# Side-chain swaps in a minibinder against a Streptomyces regulator

The target is a helix-turn-helix transcriptional regulator from Streptomyces.

Target sequence: GAAPRPRGPTAPGSHPGGYRELSGREVEVLRLVAEGQSNKAIGVSMGLSALTVKSHLARIARKLGTGDRAGMVAVALRTGIIH

Starting binder sequence: NEEEERERIEYQLAKILMKSYEDINKIDYDEMSEEEIRRKLAKIRRDFIRKIREAIRKSKNRRLMREIAKKMSKRLQRVIKRRLEEAREKKQQQ

A model of the two together, with the target as the first chain:
């Protein structure tokens, strides 16, 4: 039978630009978010400015269809992008 | 429905985790002593645990909530340990 899907920001899969279209860099940024790193700390880890990290997060949020870090992490954990 | 419930729980608990991260990242590691940092991290952990226990108590599916909460709790503990260790290393270099 059909599965209704009234969704918040956590829906996976076939979104335009969905999680499967994240680059390796974007997956790494998301992993570091899930590990509690600030934008500055992520930048240090990856050789990027905090501003560049913020831009990556905005792109990731659009690709995952979520509006916040919690949504990004929730989707990533549900879909197995991170552990 | 089961997938929907899991998604809702994951988002709920992720919000609690991200709030704890926000608080961890607001600590003034440069100005505070190691003891003060430890005390603030311990408070953040206690607040997280309190919120998690409340969420489990109120949940319609306590088993699933507890399962996902266990993963989130382990993640927070790793983060706190790392931040404390990093703070200790910084203070030793001063």
């Amino acid at each position: 039978g059909a599965a209704p899907r009234p969704r918040g920001p956590t829906a996976p899969g076939s979104h335009p630009g969905g999680y499967r279209e994240l680059s390796g860099r974007e997956v790494e940024v998301l992993r570091l978010v899930a590990e509690g790193q600030s934008n500055k700390a992520i930048g240090v880890s990856m050789g990027l400015s905090a501003l560049t990290v913020k831009s990556h997060l905005a792109r990731i949020a659009r690709k995952l269809g979520t509006g916040d870090r919690a949504g990004m992490v929730a989707v990533a954990l549900r879909t197995g992008i991170i552990h | 429905n089961e997938e929907e419930e899991r998604e809702r729980i994951e988002y709920q608990l992720a919000k609690i985790l991200m709030k704890s991260y926000e608080d961890i990242n607001k600590i003034d590691y440069d100005e505070m002593s190691e003891e003060e940092i430890r005390r603030k991290l311990a408070k953040i952990r206690r607040d997280f645990i309190r919120k998690i226990r409340e969420a489990i108590r109120k949940s319609k599916n306590r088993r699933l909530m507890r399962e996902i909460a266990k993963k989130m709790s382990k993640r927070l503990q790793r983060v706190i340990k790392r931040r404390l260790e990093e703070a200790r290393e910084k203070k030793q270099q001063q």

All structures and binding outcomes here are computed predictions, with no experimental measurements behind them.

## Design 1: R78E

Swapping the binder's R78 for glutamate leaves predicted affinity about level with the starting design, which remains the incumbent. The arginine, in helix 3, only grazes target H83, and glutamate finds no lasting partner. Such a peripheral position apparently tolerates even a reversal of charge.

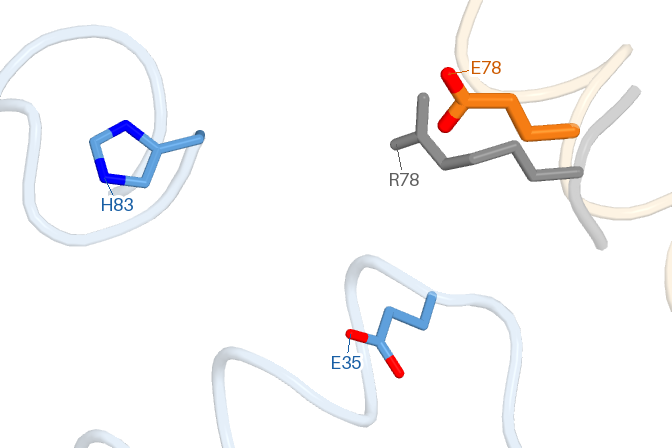
R78E near target E35 and H83, with the old side chain in gray, the new one in orange and target residues in blue. Only one of the repeated predictions is pictured each time, with dashes for its possible hydrogen bonds; some don't hold up in repeat predictions, and the text doesn't count them.

## Design 2: K15I

With K15I in helix 1, predicted affinity falls sharply. Both lysine and isoleucine pack against target A70, so the contacts do not explain the loss. Lysine's charge or flexibility may matter, and it stays.

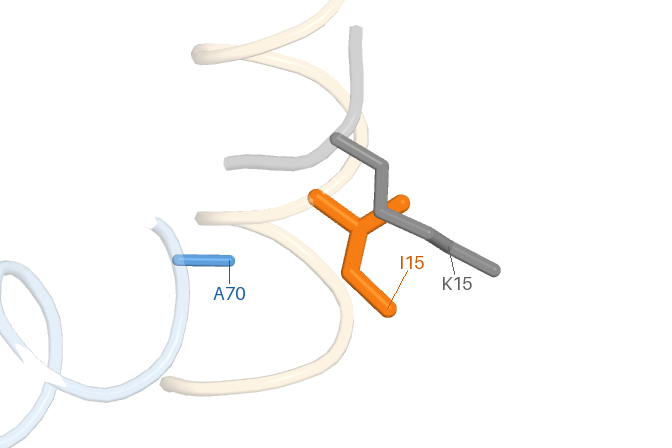
K15I beside target A70.

## Design 3: Y21H

The Y21H design is expected to be a weaker binder. On helix 1, tyrosine lies against target A34, E35 and G36 and hydrogen-bonds to the A34 backbone. Histidine keeps only G36, although binder R75 gains contact with target L77. A smaller, more polar ring probably suits this helix end and loop less well.

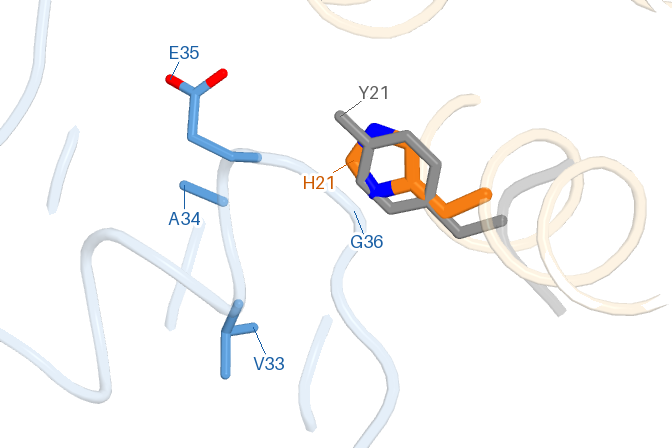
Y21H with target V33, A34, E35 and G36.

## Design 4: A14G

Computed binding goes down with A14G. Alanine's methyl group fits against target A70 and A74, whereas glycine merely brushes A70; binder R75 also loses its packing against target A34. Removing the methyl likely leaves a gap, and glycine may also loosen helix 1.

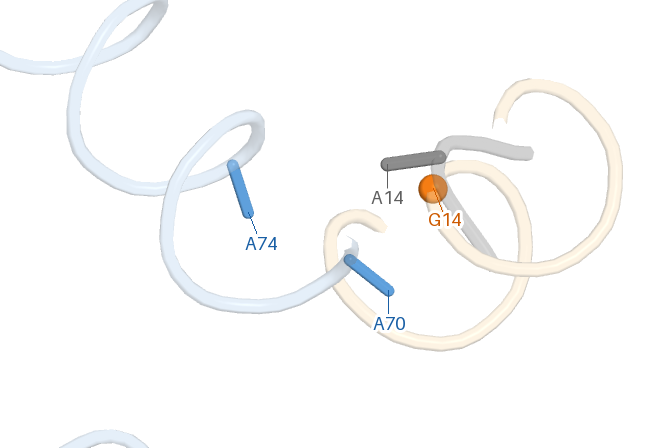
A14G opposite target A70 and A74.

## Design 5: R82K

The swap R82K, in helix 3, is computed to be roughly neutral, so the incumbent stands. Arginine donates a hydrogen bond to the backbone of target E35, a residue that lysine hardly reaches. Binder R75 loses its packing on target A34, but binder R83 gains a hydrogen bond to the target's G36 backbone, perhaps compensating.

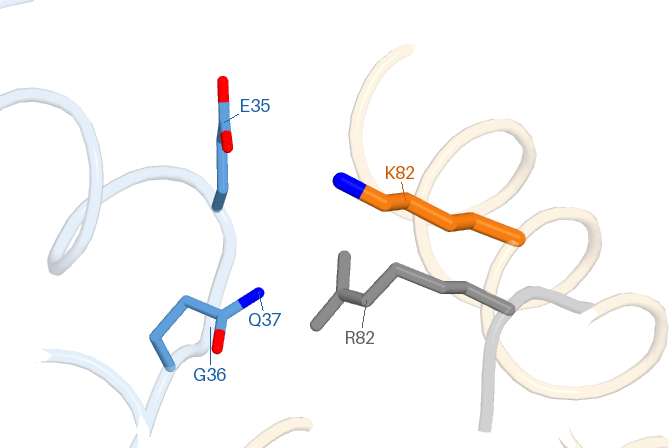
R82K near target E35, G36 and Q37.

## Design 6: M18K

The modelled interface deteriorates severely with M18K. Methionine extends from helix 1 to pack against target R69, A70 and V73; with lysine, the binder cannot be placed reliably. A plausible cause is the cost of bringing a positive charge onto a largely nonpolar patch beside an arginine.

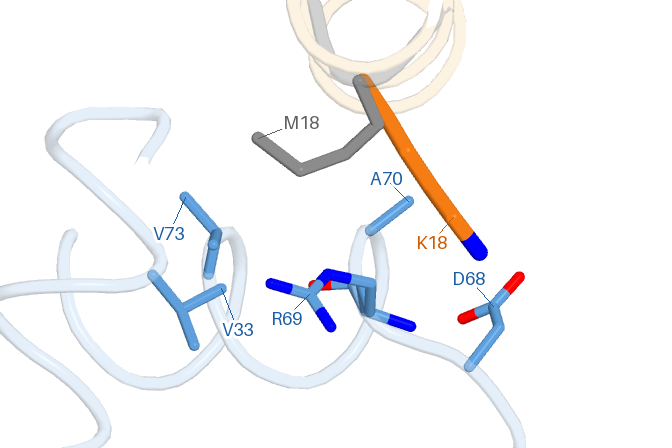
M18K, laid onto the earlier design's pose, with target R69, A70 and V73.

## Design 7: Y11F

Y11F is computed to be strongly unfavorable. This helix 1 tyrosine hydrogen-bonds to target D68 and rests against A70, G71 and A74. Phenylalanine lacks only the hydroxyl, yet the binding pose becomes uncertain, suggesting that the bond to D68 helps position the binder.

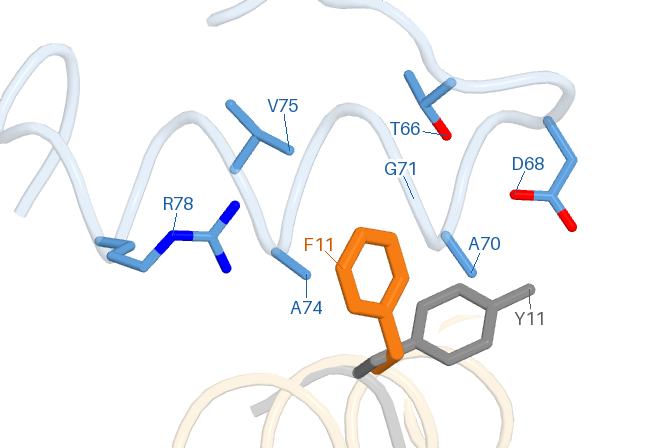
Y11F with target D68, A70, G71 and A74.

## Design 8: R82F

Predicted affinity falls with R82F. The hydrogen bond to the target's E35 backbone disappears, and phenylalanine makes no stable contact. Binder R83 bonds to the target's G36 backbone, as it does in the tolerated lysine design. The difference suggests that a flexible, positive side chain is preferable near the acidic E35.

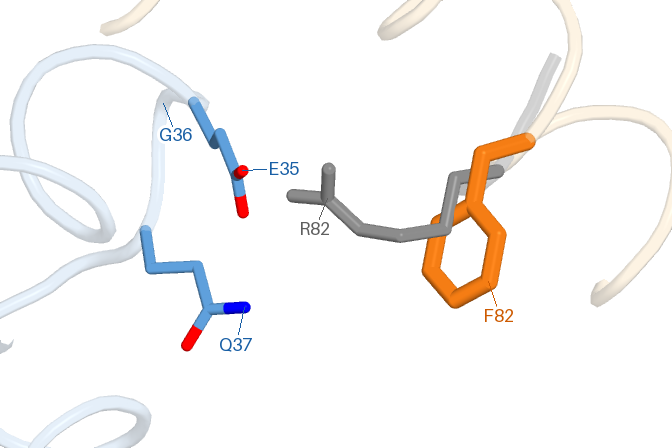
R82F near target E35, G36 and Q37.

## Design 9: R83T

With R83T in helix 3, computed binding goes down. Arginine's faint contact with target G36 vanishes, while binder R75 gains packing on target I82 and binder R82 forms a salt bridge with target E35. These changes do not account for the decline, though threonine's weaker preference for helices could contribute.

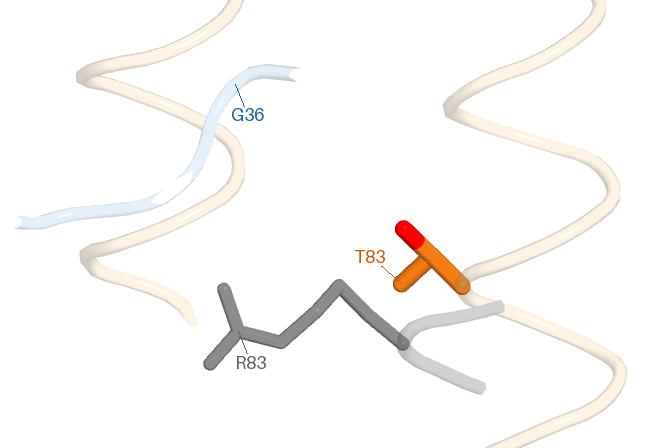
R83T near target G36.

## Design 10: Y11T

The Y11T design is expected to be a weaker binder than the incumbent. Threonine gives up the bond to target D68 and the ring's packing, only skimming target A74 and R78. Its hydroxyl presumably sits on too short a side chain. Both swaps here point to the value of reaching D68, but the contacts leave unexplained why phenylalanine fares worse.

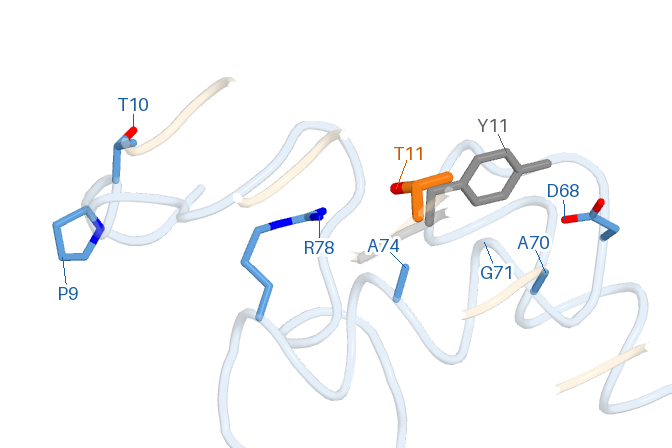
Y11T with target D68, A70, G71, A74 and R78.

## Design 11: R75Y

R75Y leaves the modelled interface about as good as before and is not adopted. From helix 3, arginine packs on target A34 and hydrogen-bonds to the backbones of A34 and H83. Tyrosine retains the H83 bond and lies against A34, L77, I82 and H83. Broader packing may offset the missing hydrogen bond.

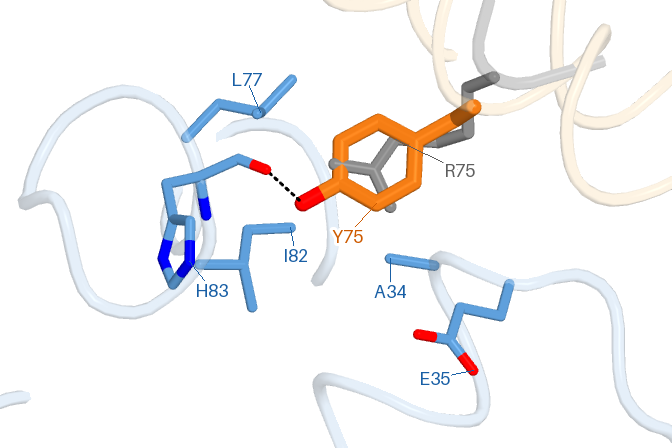
R75Y among target A34, L77, I82 and H83.

## Design 12: E3K

Predicted affinity rises with E3K, and this design becomes the incumbent. Neither residue, near the start of helix 1, holds a persistent target contact, and binder R75 loses its packing on target A34. The contacts thus offer no explanation. Removing one glutamate from an acidic stretch might influence the helix or longer-range electrostatics.

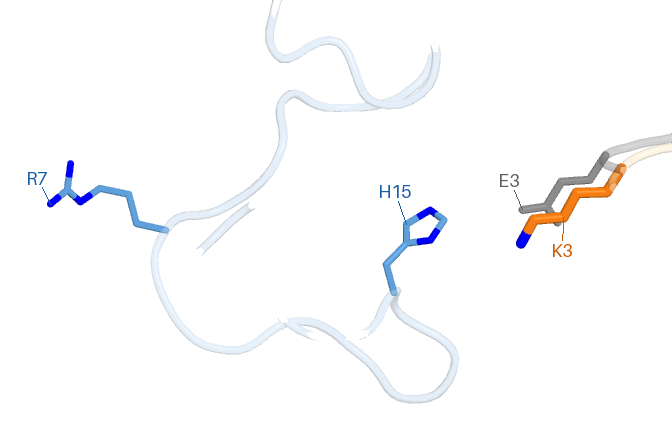
E3K with target R7 and H15.

## Design 13: Y21F

Added to the E3K incumbent, Y21F leaves computed binding essentially unchanged and is set aside. Phenylalanine loses the hydrogen bond to the target's A34 backbone but still covers A34, E35 and G36, and binder R75 regains its packing on A34. Unlike the hydroxyl of binder Y11, this one appears dispensable.

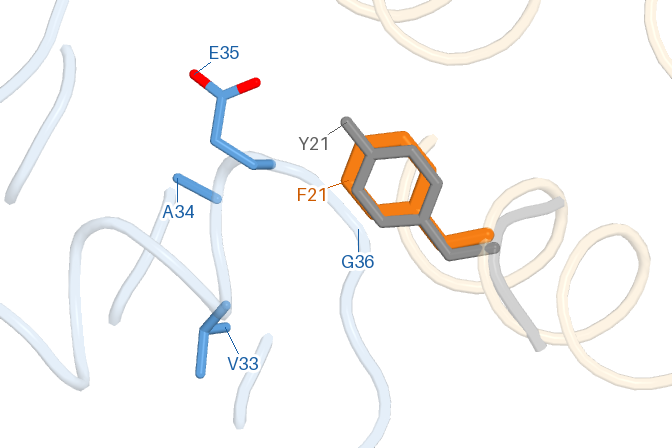
Y21F with target V33, A34, E35 and G36.

## Design 14: M18V

The modelled interface improves with M18V, which joins E3K in the new incumbent. Valine packs against the same target residues as methionine: R69, A70 and V73. Binder A14 now also reaches target V73, while binder R75 gains packing on target I82 and loses its bond to the A34 backbone. A compact hydrophobic residue may let the helix settle more snugly, without the charge that lysine brings.

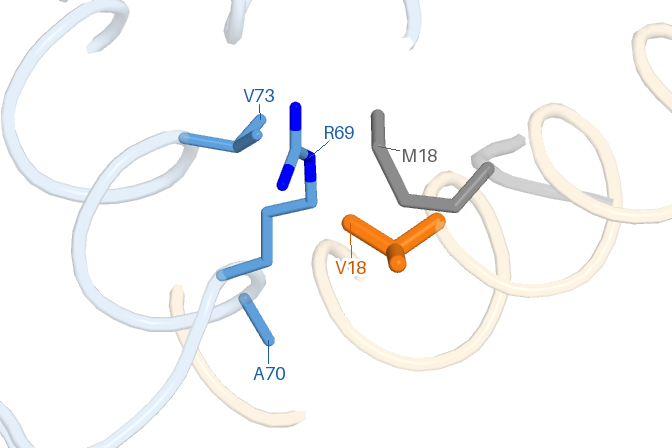
M18V against target R69, A70 and V73.

## Design 15: K3Q

K3Q has little effect on predicted affinity, so lysine stays. Glutamine lightly touches target R78, where lysine has no regular partner, and the binder's own R78 gains a hydrogen bond to the target's H83 backbone. Since a neutral residue serves about as well, the earlier gain may owe more to losing glutamate than to adding positive charge.

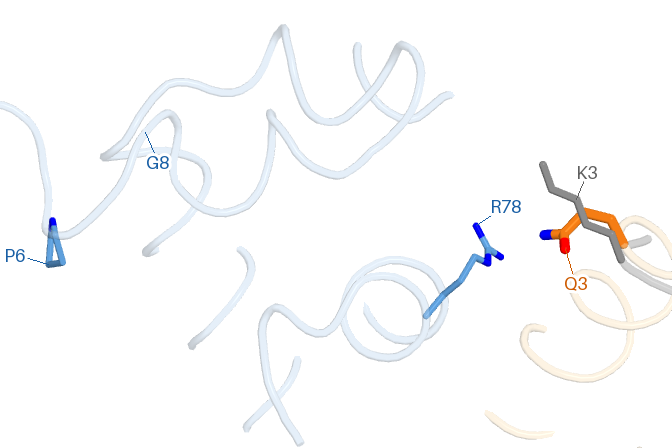
K3Q near target P6, G8 and R78.

## Design 16: E4L

The swap E4L is computed to be about neutral and is not carried forward. Neither side chain engages the target consistently from this early turn of helix 1, although binder R78 again bonds to the target's H83 backbone. Removing an acidic residue from this stretch does not always help.

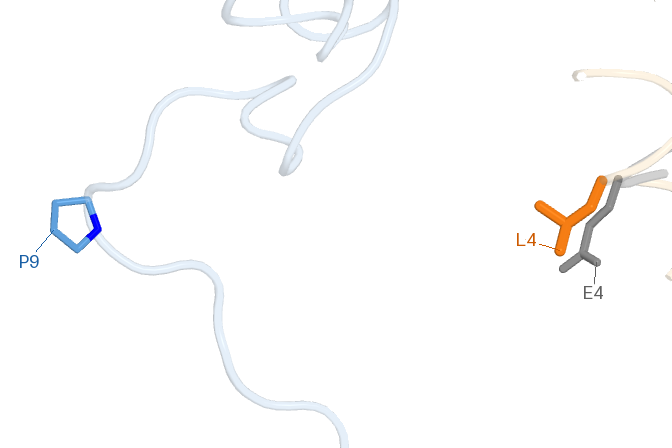
E4L near target P9.

## Design 17: E7K

Computed binding holds roughly steady with E7K, and the incumbent is retained. Glutamate packs against target R78 and forms a salt bridge with it; lysine preserves only the packing. Binder E10 also pairs with that arginine in the incumbent, which may make the bridge from position 7 expendable.

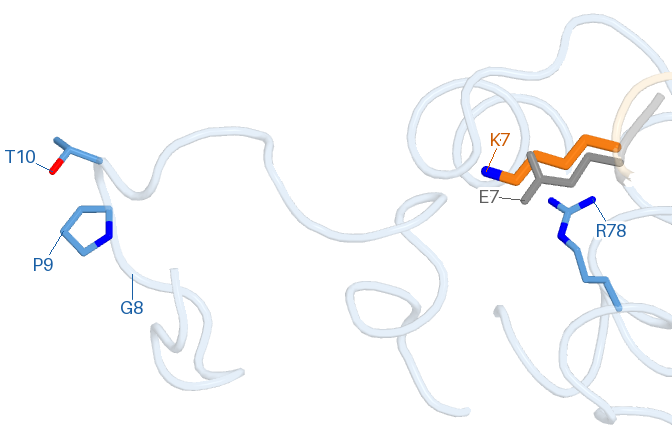
E7K with target G8, P9, T10 and R78.

## Design 18: Y21F

On the incumbent carrying E3K and M18V, Y21F again leaves predicted affinity about the same, and tyrosine is kept. Here phenylalanine loses the bond to target A34 and packs only on G36, while binder A14 loses contact with target V73. Histidine also keeps just G36 in design 3, so its poorer result may reflect polarity more than lost contacts.

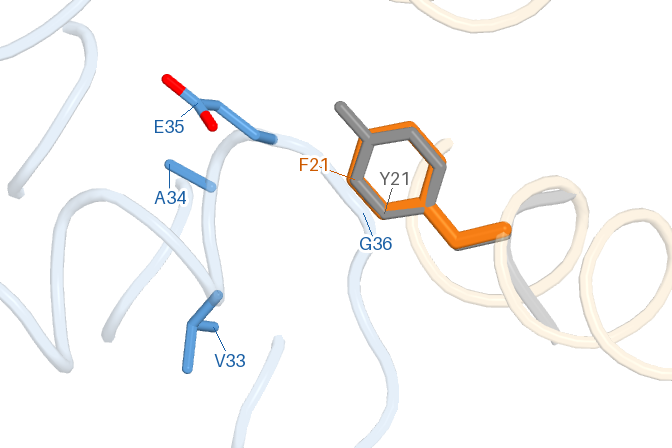
Y21F in the E3K and M18V binder, with target V33, A34, E35 and G36.

## The resulting binder

The best is design 14, carrying E3K and M18V. It is expected to be a much stronger binder than the starting design, and its interface is modelled with confidence.

Final sequence: NEKEERERIEYQLAKILVKSYEDINKIDYDEMSEEEIRRKLAKIRRDFIRKIREAIRKSKNRRLMREIAKKMSKRLQRVIKRRLEEAREKKQQQ

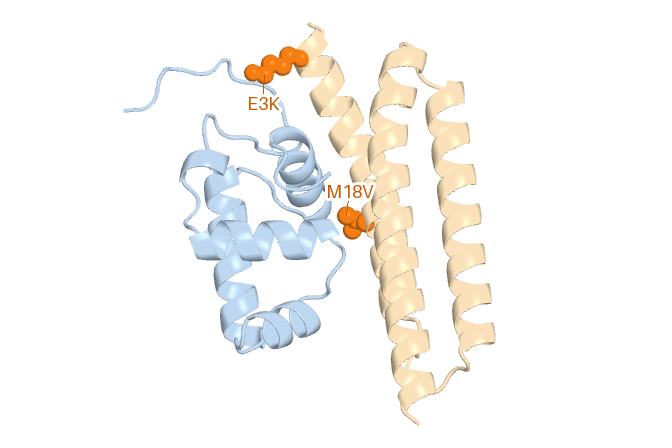
The final complex, with the target in pale blue, the binder in pale orange and the changed side chains, K3 and V18, as orange spheres.

## What this target wants from a binder

The predictions favor a close fit between binder helix 1 and the target surface from D68 to A74. They prefer tyrosine at binder position 11 to reach target D68, alanine at 14 against target A70, V73 and A74, and a compact hydrophobic residue such as valine at 18. Lysine is strongly preferred to isoleucine at 15, for uncertain reasons. At 21, either tyrosine or phenylalanine suits the target's A34 to G36 segment.

The margins appear more forgiving. Binder position 75 accepts arginine or tyrosine, 82 accepts arginine or lysine, and 3 does better with lysine or glutamine than with glutamate. The swaps at binder positions 4, 7 and 78 make little predicted difference. Binder E10, N25 and M72 contact target R78, G36 and L77, respectively, but remain untested.

Above all, the predictions argue against phenylalanine at 11, isoleucine at 15 and lysine at 18. Less severely, they disfavor threonine at 11 or 83, glycine at 14, histidine at 21 and phenylalanine at 82.